The target is human RNA-binding protein 12 (RBM12): FCVYLKGLPFEAENKHVIDFFKKLDIVEDSIYIAYGPNGKATGEGFVEFRNEADYKAALCRHKQYMGNRFIQVHPITK

The starting antibody Fv, numbered sequentially along each chain, is: VH: QVQLVQSGAEVKKPGASVKVSCKASGYTFTSYYMNWVRQAPRQGLEWMGMIQPSEGETRLNQKFKDRVTMTRDTSTSTVYMELSSLRSEDTAVYYCARSTWDTGSYYFDYWGQGTLVTVSS VL: DIVMTQTPLSLSVTPGQPASISCRSSESLLYTDGETYFYWYLHKPGQPPQLLIYEVSNRFSGVPDRFSGSGSGTDFTLKISRVEAEDVGVYYCMQSIELPYTFGGGTKVEIK

Co-folded model of the target and the binder:
Amino acid sequence: FCVYLKGLPFEAENKHVIDFFKKLDIVEDSIYIAYGPNGKATGEGFVEFRNEADYKAALCRHKQYMGNRFIQVHPITK
Amino acid sequence: QVQLVQSGAEVKKPGASVKVSCKASGYTFTSYYMNWVRQAPRQGLEWMGMIQPSEGETRLNQKFKDRVTMTRDTSTSTVYMELSSLRSEDTAVYYCARSTWDTGSYYFDYWGQGTLVTVSS
Amino acid sequence: DIVMTQTPLSLSVTPGQPASISCRSSESLLYTDGETYFYWYLHKPGQPPQLLIYEVSNRFSGVPDRFSGSGSGTDFTLKISRVEAEDVGVYYCMQSIELPYTFGGGTKVEIK
Repeated sequence: FCVYLKGLPFEAENKHVIDFFKKLDIVEDSIYIAYGPNGKATGEGFVEFRNEADYKAALCRHKQYMGNRFIQVHPITK
Repeated sequence: QVQLVQSGAEVKKPGASVKVSCKASGYTFTSYYMNWVRQAPRQGLEWMGMIQPSEGETRLNQKFKDRVTMTRDTSTSTVYMELSSLRSEDTAVYYCARSTWDTGSYYFDYWGQGTLVTVSS
Repeated sequence: DIVMTQTPLSLSVTPGQPASISCRSSESLLYTDGETYFYWYLHKPGQPPQLLIYEVSNRFSGVPDRFSGSGSGTDFTLKISRVEAEDVGVYYCMQSIELPYTFGGGTKVEIK
């Protein structure tokens, strides 16, 4: 039960992802924030949820705010 | 039809507080942000903050963070904005305005009629 | 905070003539979803503000087709092809890409 994150603030850290998904049962060790070759965040990431109910709730947080900018939450296709 | 109906005009002294209400009807109250925007005489529009009515989470303009409180009552579909430690420069018309979030666009499609708050000694 | 700068501050227009209002943002309003979070509002005397244009160029429901929006990135324009008496008021641009939401200083449109 994984989601893809887009539009993350450049300063985003694992704690910001945890807070964004507060009250949902996330797999904290699964949090990934992508960095480019210059060491700066690309604005992308992903995170896993322990159950389907929290995964569906996470998708409903699409376009909600992390800090002063909203972020995108998408289902992962493999 | 969407309606946003605000409480009546208020006259306050410096240092007091004011609480303005905005009652929503004609839509699912918990599905939209409610924003507060003010306009002082001969000035432009200023966004004060917003509340997500389903959970009561607020996002406040830092300019007002220590003086403004936004709350809601889902049973009456009403949002409240309280501004404390009033100054003469807080004299303004205060509007509530609804914004969409589930369509991915954050604009104010419906506005309340406005509430004049006058702060004078 | 993103600063929104409108020009001109006021316009006096002969009925039936065109009008043009510019707005510049201090930062790009283009988001990673490909949308641009820029809007125009009209504040008519005695009424609350009303939405005219959303996402740069889309007319909101009930807005006459004499209103058109254009622009990209940081530079935006509202055009009124033929100004009518009911178009009098103060026009505001706004951005919603970043909190706090910010408005332009306004452009007062009058009939001469």

All structures and changes in binding described here come from computation, not measurement.

## Variant 1: heavy 33 and 100

With heavy Y33W and T100Y, the antibody is predicted to bind more weakly than the starting design, which remains the baseline. Heavy Tyr33 only grazes target Gln64 and Tyr65, and heavy Thr100 has no lasting contact. The variant cannot be placed reliably on the target, so contacts do not explain the loss.

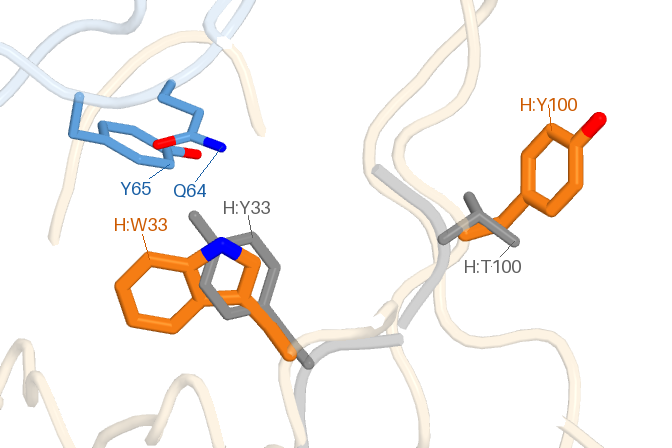
Heavy Y33W and T100Y beside target Gln64 and Tyr65, with old side chains gray, new ones orange and target residues blue. Dashes in these pictures mark polar contacts in a single prediction; the description keeps to bonds found in a majority of the models.

## Variant 2: heavy 52 and 100

Heavy Q52H and T100G leave predicted binding about the same and are not kept. Histidine brushes target Gln64 as glutamine did, and heavy Gly100 makes no steady contact. Neighboring heavy Trp101 now rests against target Gln64, without evident net benefit.

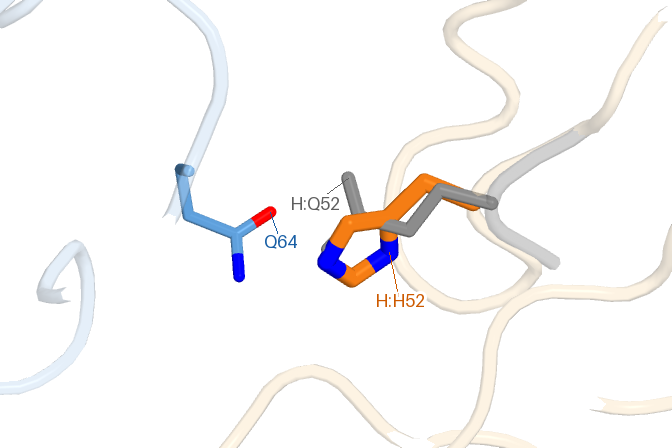
Heavy Q52H beside target Gln64.

## Variant 3: aromatics at heavy 52 and 100

Pairing heavy Q52W with T100Y weakens predicted binding, and the baseline stands. Neither original residue has much contact to lose, and no reliable complex emerges. T100Y is shared with variant 1, suggesting that a rigid ring suits this position poorly, though it is never tested alone.

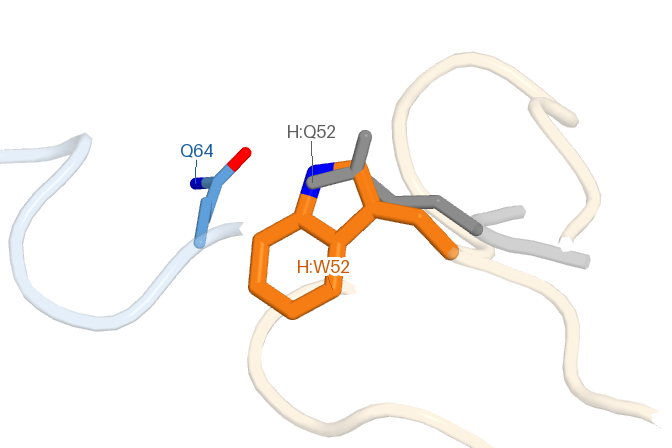
Heavy Q52W beside target Gln64.

## Variant 4: heavy 100 and 103

The variant carrying heavy T100G and T103S is predicted to bind more tightly and becomes the baseline. Heavy Gly100 still has no steady contact, while heavy Ser103 just reaches target Lys63. Target Gln64 gains a hydrogen bond from heavy Tyr33 and packing from heavy Trp101, although light Glu98 stops packing against target Asn68. Removing two branched side chains may let CDR-H3 settle differently, but neither substitution earns sole credit.

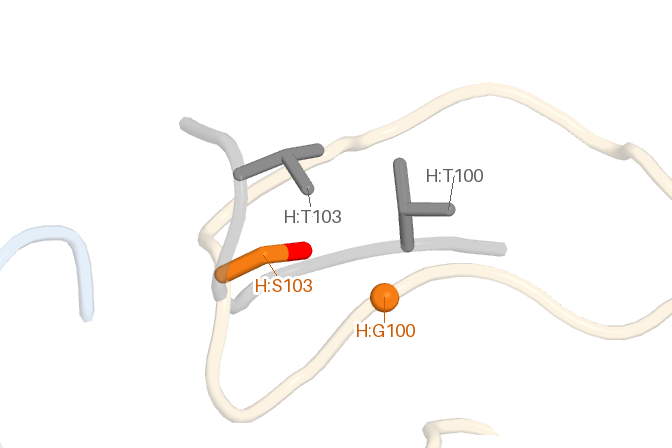
Heavy T103S and T100G in close-up.

## Variant 5: four loops

Heavy Y33N, R59I and G104E with light T32S make little difference to predicted binding and are set aside. Light Ser32 keeps the hydrogen bond to target Gln72 but loses the backbone bond to target Lys6. Heavy Ile59 still lies against target Tyr65, without arginine's hydrogen bonds to the target backbone, and heavy Asn33 and Trp101 let go of target Gln64. New packing against target Gly7, Lys63 and Asn68 may compensate.

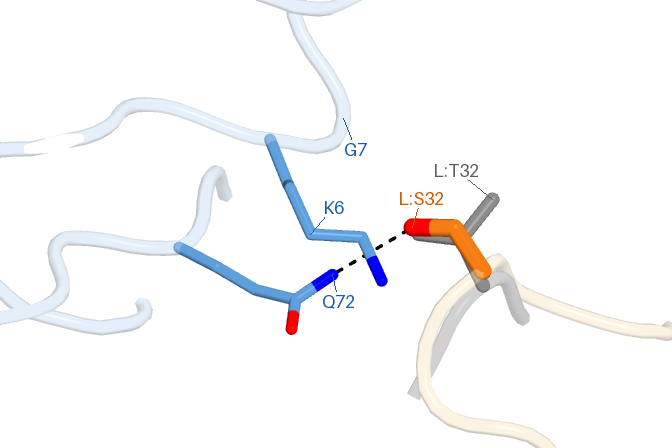
Light T32S with target Lys6, Gly7 and Gln72.

## Variant 6: tyrosines exchanged

Heavy Y33L, M50L, S103Y and Y106I, together with light Y31S, make the antibody far less likely to bind, by the model. In the baseline, which stays, heavy Tyr106 and light Tyr31 both lie against target Phe70 and hydrogen-bond to the target backbone at Lys63 and Phe70, respectively. Isoleucine and serine cannot supply tyrosine's combination of ring and hydroxyl. That is a plausible cause, but with five substitutions and no dependable structure it remains an inference.

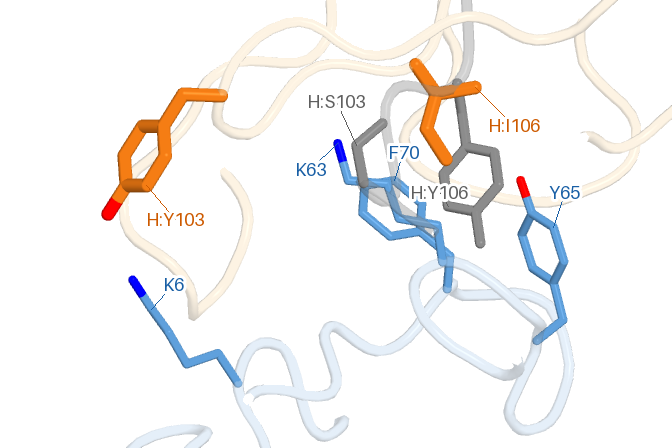
Heavy Y106I and S103Y with target Lys6, Lys63, Tyr65 and Phe70, the old binder overlaid on the new pose.

## Variant 7: CDR-H3 and CDR-L2

Heavy S103T and S105E join light E55Q, V56G and F60A, and the result is predicted to bind more tightly, making it the new baseline. The restored heavy Thr103 skims target Lys63 as serine did, and the other four positions have no steady contact before or after. The backbone of heavy Gly104 gains a hydrogen bond to target Lys63, while light Ile97 loses its packing against target Arg69. The benefit is probably indirect, perhaps through loop shape.

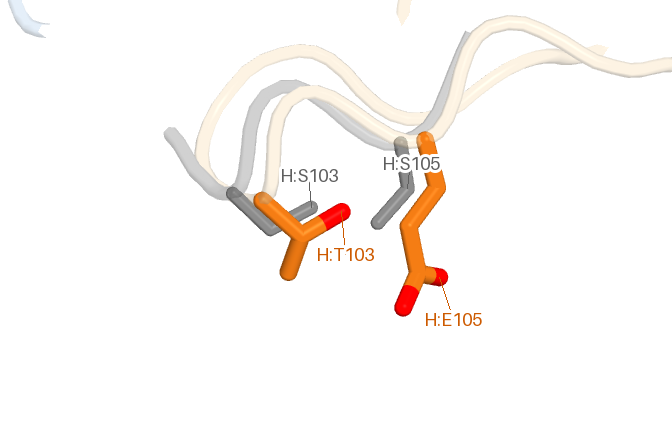
Heavy S103T and S105E in close-up.

## Variant 8: framework and three loops

After heavy N61A and E105D with light G34D and Q55L, predicted binding is essentially unchanged, and the baseline holds. None of these positions engages the target in either form. Light Asp33 loses its salt bridge to target Lys63 at no apparent net cost.

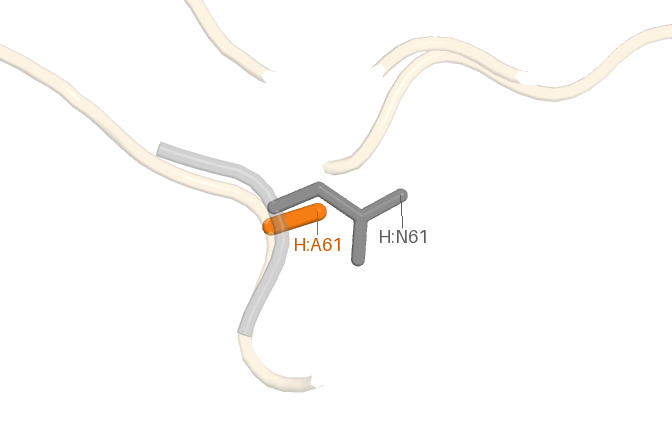
Heavy N61A in close-up.

## Variant 9: heavy 60, light 34 and 55

Combining heavy L60Y with light G34D and Q55L gives about the same predicted binding, so nothing is carried forward. Old and new residues alike lack steady target contacts. The salt bridge from light Asp33 again disappears, as does the hydrogen bond from heavy Arg59 to the backbone of target Tyr65, suggesting that neither is indispensable.

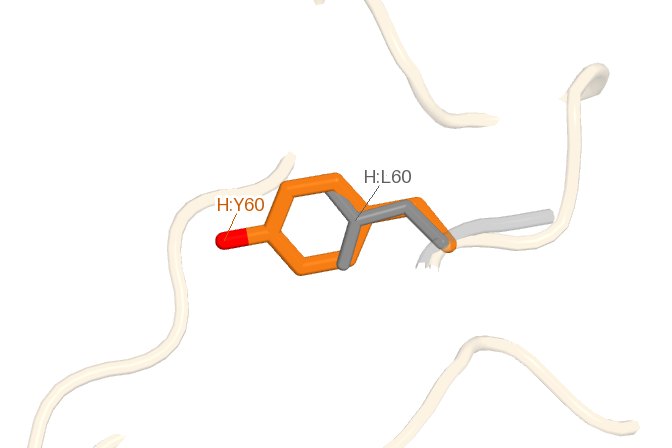
Heavy L60Y in close-up.

## Variant 10: heavy 100 and 105, light 55

Heavy G100R and E105D with light Q55L leave the antibody about as likely to bind, by the model, and are not adopted. None contacts the target steadily. Elsewhere, a new salt bridge from heavy Glu57 to target Lys22 may offset a lost hydrogen bond from heavy Trp101 to target Gln64. Since flexible arginine is tolerated at heavy 100, size alone seems not to explain the T100Y results.

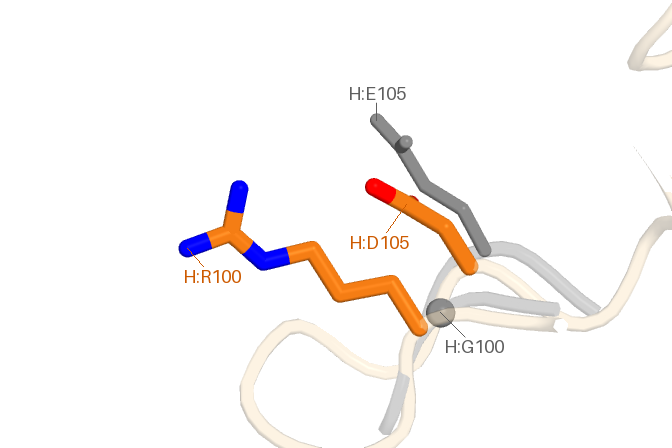
Heavy G100R and E105D in close-up.

## Variant 11: heavy 101 and light 37

With heavy W101V and light Y37L, the variant is predicted to bind far more weakly and is dropped. Heavy Trp101 holds target Gln64 through packing and through backbone and side-chain hydrogen bonds, and valine keeps none of these. Light Leu37 still meets target Phe70 but lacks the hydroxyl that bonded to target Lys63. Heavy Gly104 and light Thr32 also lose their hydrogen bonds, and a few new contacts evidently fail to compensate. Either substitution could dominate.

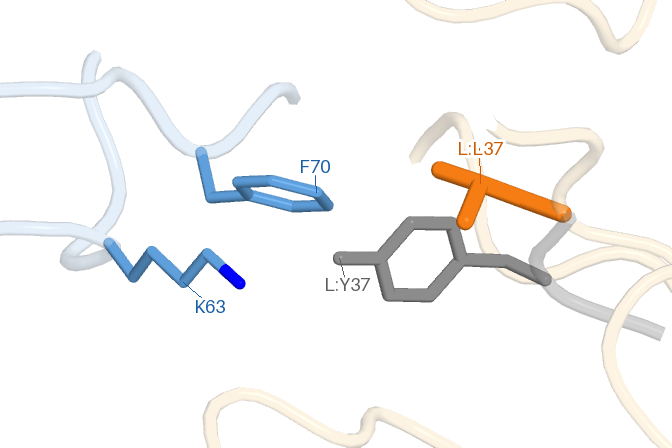
Light Y37L with target Lys63 and Phe70.

## Variant 12: heavy 61 and 105, light 55

Heavy N61A and E105D with light Q55L yield slightly tighter predicted binding and enter the baseline. Contacts do not explain the gain: these positions have none that persist, and light Asp33 loses its salt bridge to target Lys63. Variant 8 differs only by light G34D, which may therefore carry a small cost.

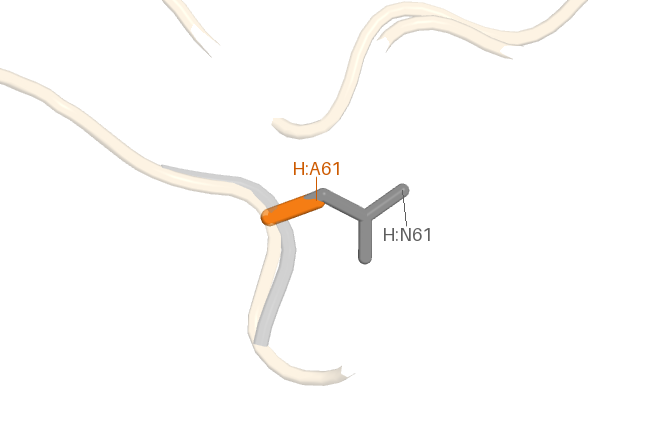
The site of heavy N61A.

## Variant 13: heavy 56 and 61

Heavy G56D and the reversion A61N have no appreciable effect on predicted binding, and the baseline is retained. Neither position engages the target before or after, and the result hints that heavy Ala61 matters little.

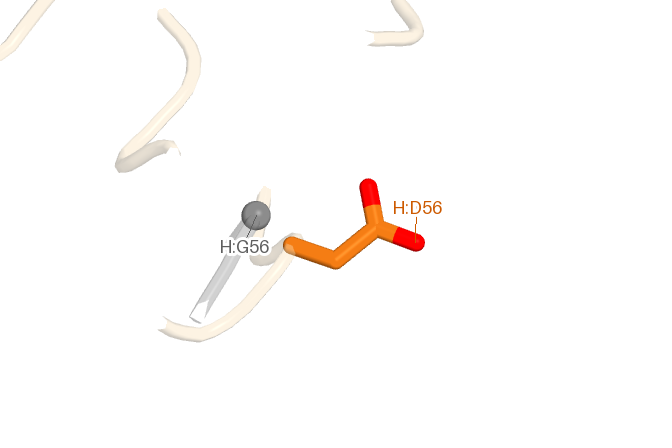
Heavy G56D in close-up.

## Variant 14: heavy 61 and 105, light 99

Heavy A61N and D105E with light L99F make binding much less likely, by the model, and are discarded. Like leucine, light Phe99 sits against target Tyr65 and Asn68 and shares a backbone hydrogen bond with the latter. Elsewhere, heavy Arg59 loses packing on target Tyr65, light Tyr31 leaves target Gly7, and heavy Gly104 loses its bond to target Lys63, although light Asp33 regains its salt bridge. The heavy reversions make no steady contact and undo only part of a slightly favorable change, so suspicion falls on phenylalanine, whose larger ring may shift the interface.

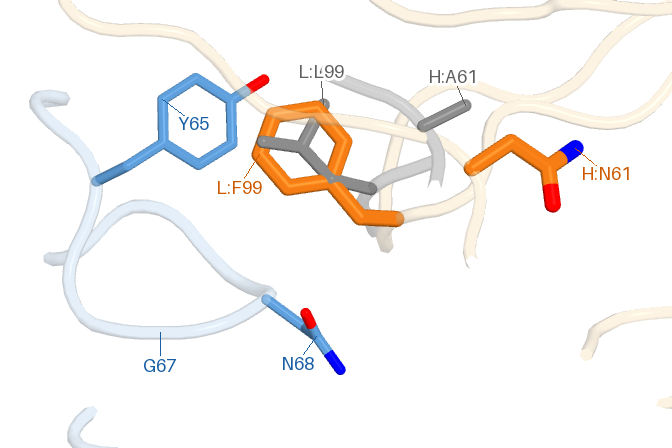
Light L99F and heavy A61N with target Tyr65, Gly67 and Asn68.

## What the predictions favor

The best design is variant 12, predicted to bind far more tightly than the start. It carries heavy N61A, T100G and S105D and light E55L, V56G and F60A.

Its sequence is: VH: QVQLVQSGAEVKKPGASVKVSCKASGYTFTSYYMNWVRQAPRQGLEWMGMIQPSEGETRLAQKFKDRVTMTRDTSTSTVYMELSSLRSEDTAVYYCARSGWDTGDYYFDYWGQGTLVTVSS VL: DIVMTQTPLSLSVTPGQPASISCRSSESLLYTDGETYFYWYLHKPGQPPQLLIYLGSNRASGVPDRFSGSGSGTDFTLKISRVEAEDVGVYYCMQSIELPYTFGGGTKVEIK

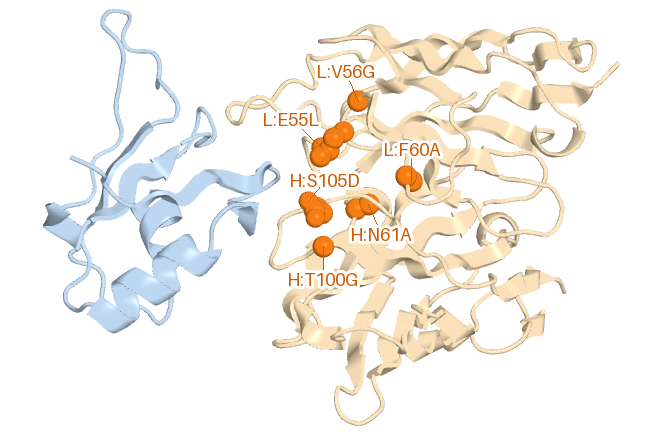
The whole final complex, with the target pale blue, the binder pale orange and side chains that differ from the start as orange spheres.

The predictions favor aromatic side chains that both pack and hydrogen-bond along the target stretch from Lys63 to Gln72. Heavy Trp101 serves target Gln64, while heavy Tyr106 and light Tyr31 and Tyr37 gather around target Phe70. Target Tyr65 takes nonpolar packing from heavy Tyr33 and Met50 and light Leu99, and a hydrogen bond from light Tyr101.

Polar partners complete the interface. Light Glu98 and heavy Glu55 pair with target Arg69 and Lys23, a small hydroxyl residue at light 32 meets target Gln72, and heavy Arg59 bonds to the target backbone, though it appears replaceable.

The modelled gains come from changing residues with little or no contact while preserving this core. The changes to avoid, each implicated only in combination, are replacing the core aromatics with smaller side chains, placing tyrosine at heavy 100, and enlarging light Leu99 to phenylalanine.